Nanobody mutations against a THAP4-like heme-binding beta-barrel protein

The target was the THAP4-like heme-binding beta-barrel domain-containing protein from Neptunitalea, possibly a single domain of it.

Target sequence: MSVTDVLLNDPEISFLTGTWEWRETKFVDSAAPLLVHYKRLANSKHTYHIHIAANGVILYLKDNEIFNEQEIIEIRKIQNIEANSLLLHVLEDNEPRIIEMQRLYLDDVMNVPYEFPYTKKDNGTYNWFYKVK

Starting nanobody, numbered sequentially rather than by an antibody scheme: QVQLQESGGGLVQPGGSLRLSCAASGSIFSIEFMGWYRQVPGKERELVATIFIGGRTHFADSARGRFTISRGNAKNTVYLQMNNLKPEDTAVYYCWSESSGGGFTKTWGQGTQVTVSS

Backbone model:
């Protein structure tokens, strides 16, 4: 199946298409997991969006300006204990990368760990995005 | 941790061919892509070719049309077939991989020399 076919027709993947607004990031210290910190849109000087098109293009926006672009090459479904993850194999400036995206049960909420806008790896970094209706 | 072992480098005349091999071992996570970078002394490493776990391939412009990348039967071995080699293909060729889990770790081989000269 082509990337376009799954983004249009696979119900486990097709939720990705559209525009996603960053609203909060949760930081969890792996050595002290009760120490949780948040950054939230309400207290941010900047807005961040991810736009995923059915043609497999991902756009990253800061303050409504595109600053990064990726092409999806394939999407893998990975099952874990808490949620099903999608691994997006992408090209960014002709370099291959893996992007993880997770759909959360309660809302049309997507978790993008470690990638955008906060990438810190020495904590659990969970960037939560909400679909813009 | 993933370990990568390259082989197949050597000296070849312009217009000749070489086949590089890379075997991966030791991975506890799925290897999502494997491929080849090359490096000329004094320059940064540059991508040559990638093969994704799903079978799709990607090539740098300098390699497209002359090189092919494939997997062996066990899927943990990749081959780079290099045809119509030119002196500018002279470099150390590094196998690399990226596995899922644990924050997506890149692993590099030790490199194999390819020299294209008369």
């Amino acid at each position: 199946m082509s990337v376009t076919d799954v983004l249009l027709n696979d119900p486990e993947i097709s939720f990705l298409t559209g525009t996603w607004e960053w609203r909060e990031t949760k930081f969890v210290d792996s050595a002290a997991p009760l120490l949780v910190h948040y950054k939230r849109l309400a207290n941010s000087k900047h807005t961040y969006h991810i736009h995923i098109a059915a043609n497999g293009v991902i756009l990253y926006l800061k303050d409504n300006e595109i600053f990064n672009e990726q092409e999806i090459i394939e999407i893998r479904k990975i099952q874990n204990i808490e949620a099903n993850s999608l691994l997006l194999h992408v090209l960014e400036d002709n370099e291959p990368r893996i992007i993880e995206m997770q759909r959360l049960y309660l809302d049309d909420v997507m978790n993008v760990p470690y990638e955008f806008p906060y990438t810190k790896k020495d904590n659990g970094t969970y960037n939560w995005f909400y679909k813009v209706k | 941790q993933v370990q990568l072992q390259e082989s197949g480098g050597g000296l070849v005349q312009p217009g000749g061919s070489l086949r590089l091999s890379c075997a991966a071992s030791g991975s506890i996570f799925s290897i999502e892509f494997m491929g080849w970078y090359r490096q000329v002394p004094g320059k940064e490493r540059e991508l040559v070719a990638t093969i994704f776990i799903g079978g799709r391939t990607h090539f740098a412009d300098s390699a497209r049309g002359r090189f092919t990348i494939s997997r062996g039967n066990a899927k943990n071995t990749v081959y780079l077939q290099m045809n119509n080699l030119k002196p500018e293909d002279t470099a150390v060729y590094y196998c690399w991989s990226e596995s899922s889990g644990g924050g997506f770790t890149k692993t590099w081989g030790q490199g194999t020399q390819v020299t294209v000269s008369s």

Every structure and outcome described here was computed, and none was measured.

Round 1. Binder His58, in CDR2, was mutated to Phe. The histidine had packed against target Leu91 and Asn94 and hydrogen-bonded to the backbone of Asn94, a loop residue. The interface after this mutation was predicted to be far less stable, and the starting design remained the baseline. The variant could not be placed reliably on the target. Phenylalanine has no ring nitrogen to offer a hydrogen bond, so the likely inference was that this position needed polarity as well as a flat surface.

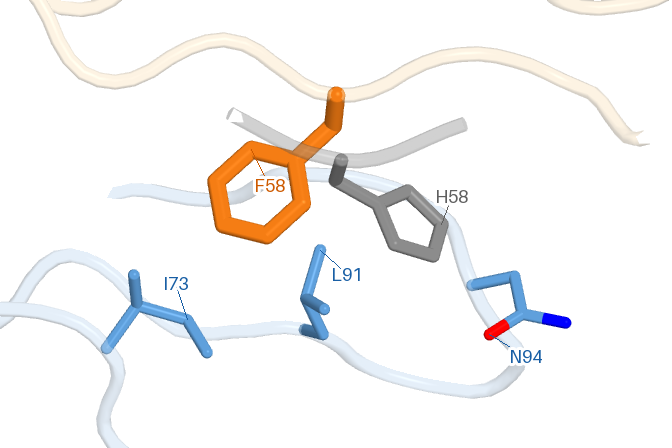
Binder His58 to Phe beside target Ile73, Leu91 and Asn94, with the old side chain in gray, the new one in orange and target residues in blue. These views use one predicted model apiece and draw its polar contacts as dashes; the description keeps to bonds found in a majority of the models.

Round 2. Binder Phe104, in CDR3, was mutated to Trp. Its ring had rested on the target's strand residues Leu87, Ile98 and Glu100. The predicted effect on binding was strongly unfavorable, and the mutation was dropped. No trustworthy binding arrangement emerged, leaving no new contacts to inspect. Tryptophan is also aromatic but considerably larger, and it may not have fitted the space that phenylalanine occupied.

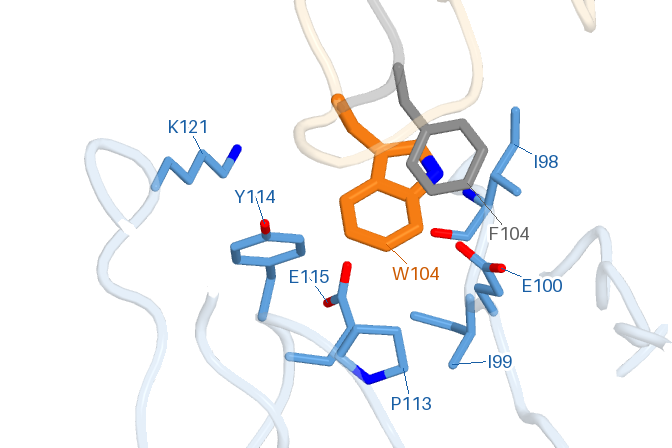
Binder Phe104 to Trp, with target residues including Ile98, Glu100, Tyr114 and Glu115.

Round 3. Binder Ile53, in CDR2, was mutated to Phe. The isoleucine had packed against target Arg76. The prediction was an improvement on the baseline, and the variant took its place. Phe53 still lay against Arg76 and added a hydrogen bond from its backbone to target Glu74, although binder Tyr37 lost its packing on target Glu95. An aromatic face can pair well with arginine's flat, positively charged end, which may explain the gain. The backbone bond suggested that the loop had also settled a little differently.

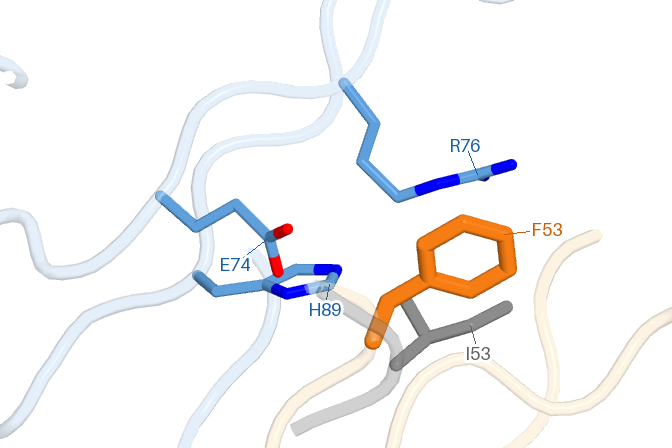
Binder Ile53 to Phe, with target Glu74, Arg76 and His89.

Round 4. Binder Trp96, at the base of CDR3, was mutated to Met. The tryptophan had packed against target Pro96. Binding was expected to increase relative to the baseline, so Met96 was carried forward alongside Phe53. The methionine only grazed the target's proline, and the contacts therefore did not explain the gain. Possibly a slimmer, flexible side chain let neighboring binder residues sit more comfortably.

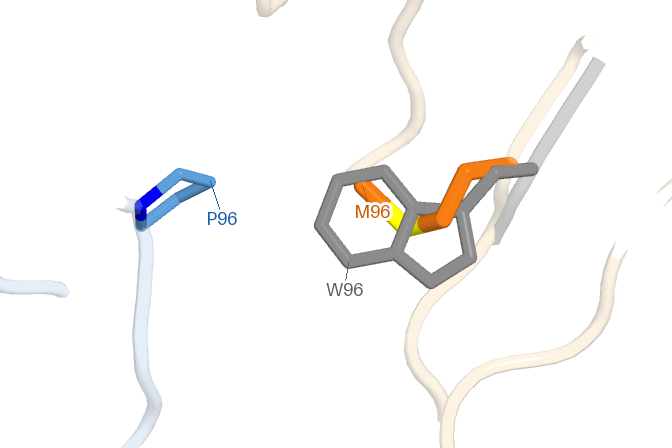
Binder Trp96 to Met, with target Pro96.

Round 5. Binder Phe33, in CDR1, was mutated to Asn. The ring had covered target Pro96, Arg97 and Ile98, consecutive residues of a strand. The resulting interface was modelled as less stable than the baseline's, and Phe33 was kept. Asn33 made only glancing contact with target His89 and Ile98. A short, polar amide probably could not replace the broad nonpolar surface that phenylalanine laid over this stretch.

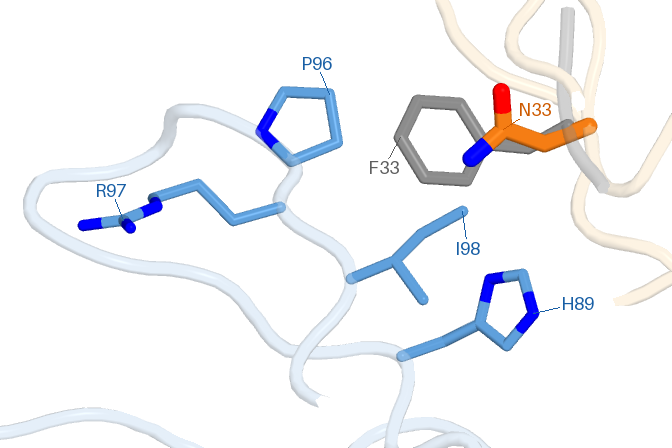
Binder Phe33 to Asn, with target His89, Pro96, Arg97 and Ile98.

Round 6. Binder Thr50, in CDR2, was mutated to Met. The threonine had sat against target Pro96. The mutation had essentially no predicted effect on binding and was not adopted. Met50 packed against the same proline and found no additional partner. The position apparently tolerated a longer, nonpolar side chain, but the extra reach brought no evident benefit.

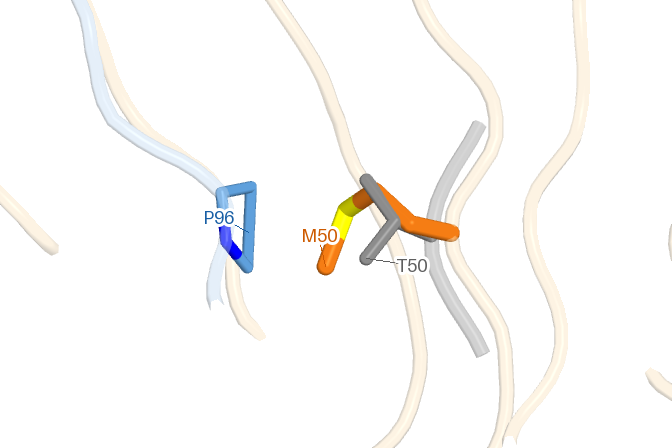
Binder Thr50 to Met, with target Pro96.

Round 7. Two binder mutations were made together in CDR1, Ile28 to Thr and Phe33 to Asp. Ile28 had no consistent contact with the target, while Phe33 lay over target Pro96, Arg97 and Ile98. The pair was predicted to be a regression from the baseline, and neither mutation was kept. Thr28 likewise found no steady partner, and Asp33 exchanged the ring's packing for a hydrogen bond to target His89. Binder Glu32 lost its own bond to His89 and its packing on target Arg76 and Leu87. Elsewhere, binder Phe52 gained packing on target Leu91, and binder His58 and Lys106 gained hydrogen bonds to target Asn94 and the Pro96 backbone, respectively. Losing the ring and placing a second acid beside binder Glu32 seemed a plausible cause, in keeping with round 5, though a contribution from Thr28 could not be excluded.

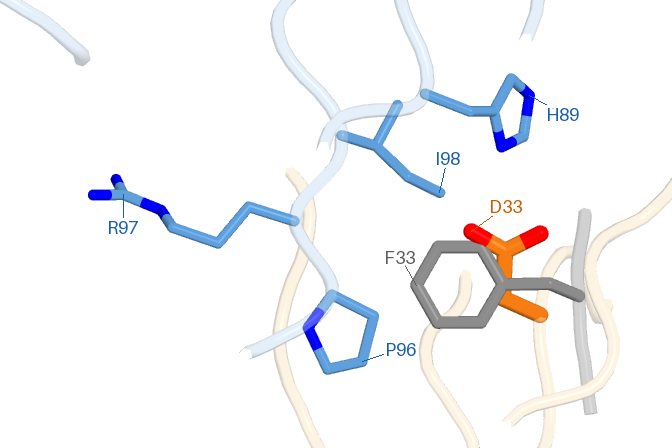
Binder Phe33 to Asp, with target His89, Pro96, Arg97 and Ile98.

Round 8. Binder Phe53 was mutated to Tyr and its CDR2 neighbor Gly54 to Asn. Both had hydrogen-bonded through their backbones to target Glu74, and Phe53 had also packed against target Arg76. Binding was expected to stay about level with the baseline, which was left unchanged. The original contacts survived, while Tyr53 added a hydrogen bond to Arg76 and Asn54 packed against Glu74. Binder Phe33 and Phe52 picked up packing on target His89 and Leu91, respectively, and binder Lys106 bonded to the target's Pro96 backbone. These additions yielded no clear advantage, perhaps because new polar contacts largely replace ones already made with water. Opposing effects of the two mutations also remained possible.

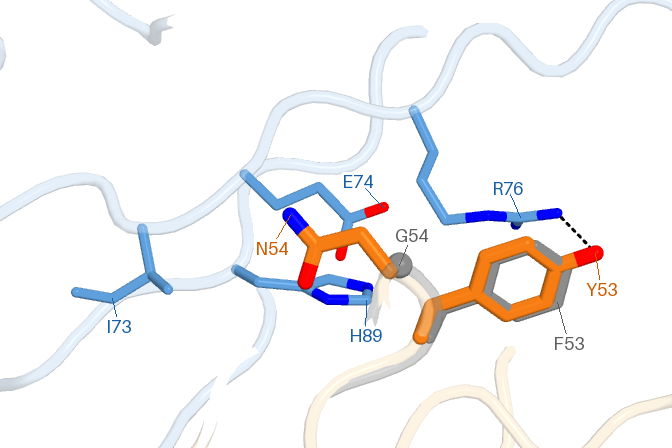
Binder Phe53 to Tyr and Gly54 to Asn, with target Ile73, Glu74, Arg76 and His89.

Round 9. Binder Phe52, in CDR2, was mutated to Trp. The phenylalanine had sat among target Ile73, His89 and Pro96. The complex was predicted to be much less stable, so the baseline stood. The modelling gave no dependable placement for this variant. Because Phe52 bridged residues from separate target strands, it probably occupied a closely fitted space with little room for tryptophan's double ring.

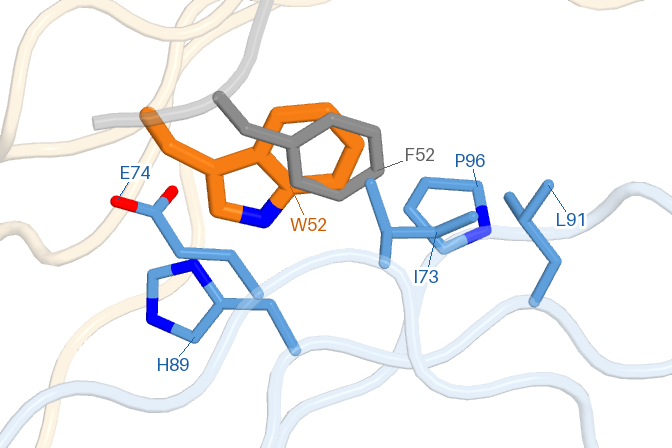
Binder Phe52 to Trp, with target Ile73, Glu74, His89, Leu91 and Pro96.

Round 10. Binder Glu32, in CDR1, was mutated to Gly. The glutamate had formed a salt bridge with target Arg76, hydrogen-bonded to target His89 and packed against target Arg76, Leu87 and Ile98. For predicted binding, the change was highly unfavorable, and it was discarded. The variant had no well-defined position on the target. Glycine removed the charge, the hydrogen-bonding group and the packing surface at once, and may have loosened the loop, so any of these could have contributed.

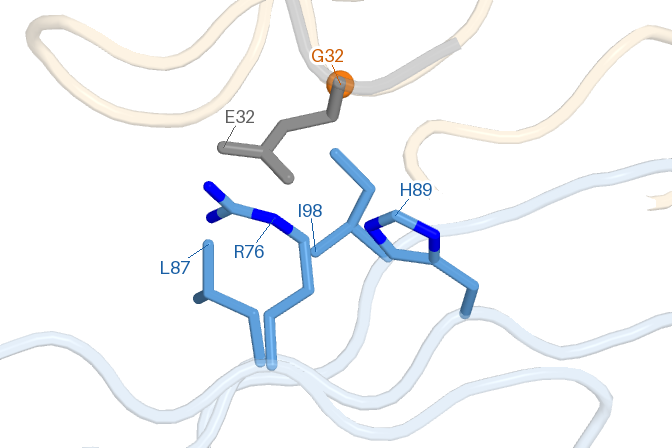
Binder Glu32 to Gly, laid onto the earlier design's pose, with target Arg76, Leu87, His89 and Ile98.

Round 11. Binder Thr50 in CDR2 was mutated to Val, together with Ser99 in CDR3 to Gly. Thr50 had packed against target Pro96, and Ser99 had only brushed target Ile98. The prediction showed an improvement on the baseline, and both mutations were carried forward with Phe53 and Met96. Val50 and Gly99 made much the same contacts as their predecessors. Binder His58 gained a hydrogen bond to target Asn94, and binder Lys106 one to the target's Pro96 backbone, while binder Glu32 and Phe104 lost packing on target Arg76 and Glu100, respectively. Valine keeps threonine's shape with a methyl in place of the hydroxyl, which may suit a proline ring, and glycine may have let CDR3 adjust. Neither could be credited alone, and the level result with Met50 suggested that nonpolar character at that position was not sufficient.

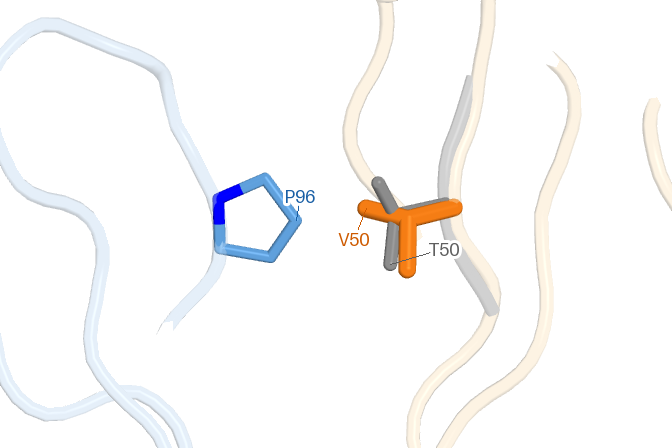
Binder Thr50 to Val, with target Pro96.

Round 12. Binder Phe33 was mutated to Tyr. In the current baseline, this CDR1 ring had packed against target His89, Pro96, Arg97 and Ile98. Binding was expected to decrease relative to the baseline, and the mutation was set aside. Tyr33 kept most of the packing but lost target Arg97, and it hydrogen-bonded to the target's Pro96 backbone, while binder Lys106 lost its bond there. Binder Glu32 and Phe104 regained their packing on target Arg76 and Glu100. The new hydrogen bond thus looked like an exchange rather than an addition. Taken with the Asn and Asp variants, this suggested that the site preferred a wholly nonpolar ring.

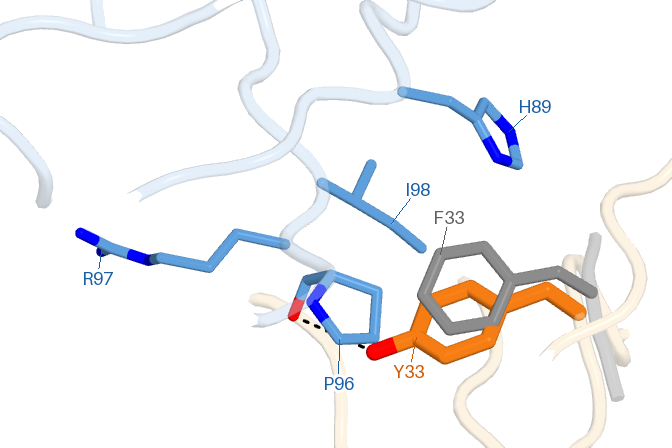
Binder Phe33 to Tyr, with target His89, Pro96, Arg97 and Ile98.

Round 13. Binder Gly54, in CDR2, was mutated to Ser. The glycine had hydrogen-bonded through its backbone to target Glu74. The interface was predicted to be about as stable as before, and the baseline retained Gly54. Ser54 preserved the backbone bond and added a side-chain hydrogen bond to the same glutamate. Much as with Asn54 in round 8, a small polar side chain was accommodated without clear benefit, suggesting that the backbone did the useful work here.

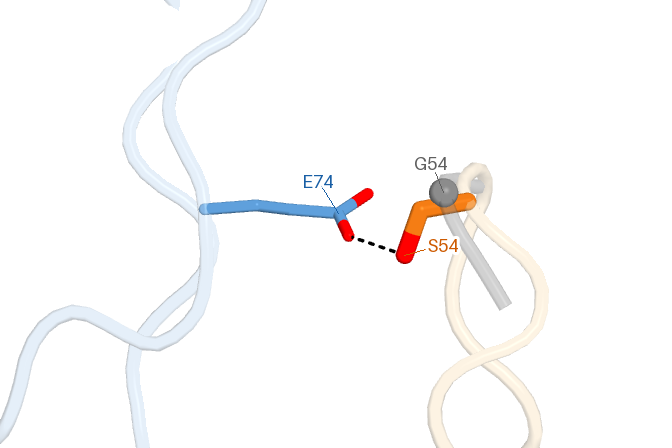
Binder Gly54 to Ser, with target Glu74.

Round 14. Binder Glu32 was mutated to Thr. The CDR1 glutamate had held its salt bridge to target Arg76 and its hydrogen bond to target His89, and had packed against target Leu87, His89 and Ile98. The computed effect on binding was sharply unfavorable, and Glu32 stayed. No reliable model of the complex was obtained. Threonine can hydrogen-bond and is less flexible than glycine, yet it fared similarly, so the position probably needed glutamate's negative charge, its reach or both.

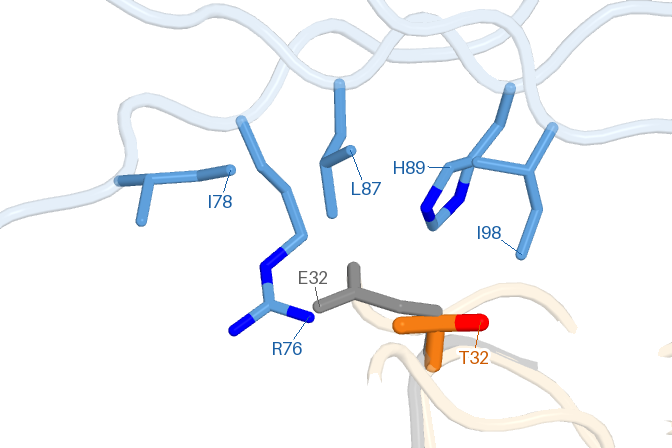
Binder Glu32 to Thr, with target Arg76, Ile78, Leu87, His89 and Ile98.

Round 15. Binder Phe33 was again mutated to Asn, now in the baseline carrying Val50 and Gly99. The ring had lain across target His89, Pro96, Arg97 and Ile98. The prediction was a regression from the baseline, and the mutation was not kept. This time Asn33 formed a hydrogen bond to target His89, but the packing was gone. As with Asp33, that polar contact apparently could not compensate for the missing ring.

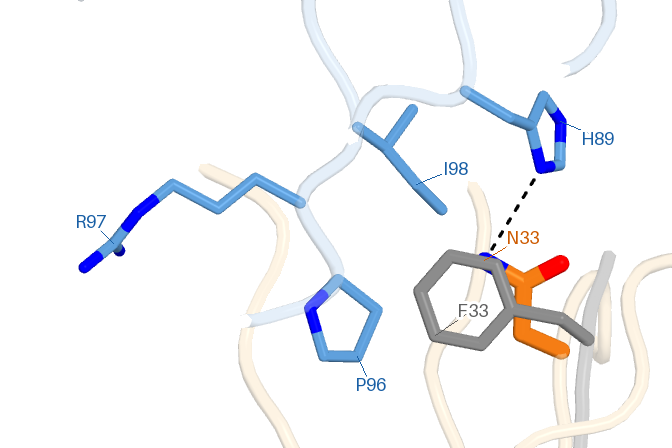
Binder Phe33 to Asn, with target His89, Pro96, Arg97 and Ile98.

The best design overall was the baseline established in round 11, carrying Thr50 to Val, Ile53 to Phe, Trp96 to Met and Ser99 to Gly. It was predicted to bind far better than the starting nanobody, with a confidently modelled interface.

Final sequence: QVQLQESGGGLVQPGGSLRLSCAASGSIFSIEFMGWYRQVPGKERELVAVIFFGGRTHFADSARGRFTISRGNAKNTVYLQMNNLKPEDTAVYYCMSEGSGGGFTKTWGQGTQVTVSS

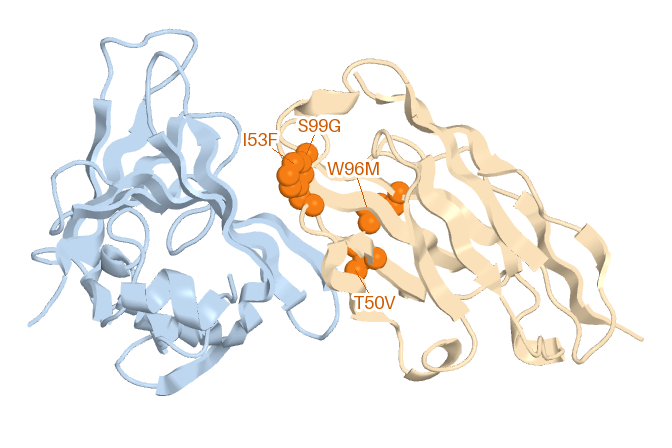
The whole final complex, with the target in pale blue, the binder in pale orange and the side chains that differ from the start as orange spheres.

On this largely strand-built target surface, the predictions favored closely fitted nonpolar side chains supported by well-placed polar ones. The main polar positions on the binder were Glu32, reaching target Arg76 and His89, and His58, packing on target Leu91 and bonding to Asn94. Phenylalanine was favored at binder position 33 over target His89 and Pro96 to Ile98, at 52 among target Ile73, His89 and Pro96, at 53 against target Arg76, and at 104 on target Leu87 and Ile98. Near target Pro96, methionine was preferred to tryptophan at binder position 96, while Val50 was favored only as tested together with Gly99. Binder positions 53 and 54 held target Glu74 through their backbones. The final model also had binder Tyr37 on target Glu95, Leu47 and Lys106 at target Pro96, Arg56 on target Ile73 and Glu98 on target Ile98, though none of these was varied.

The predictions argued against short, neutral replacements for binder Glu32, a purely nonpolar ring at position 58, tryptophan at 52 or 104, and polar groups at 33. Extra hydrogen bonds at 53 and 54 were tolerated but brought no predicted gain, so preserving the existing fit appeared to matter more than adding contacts.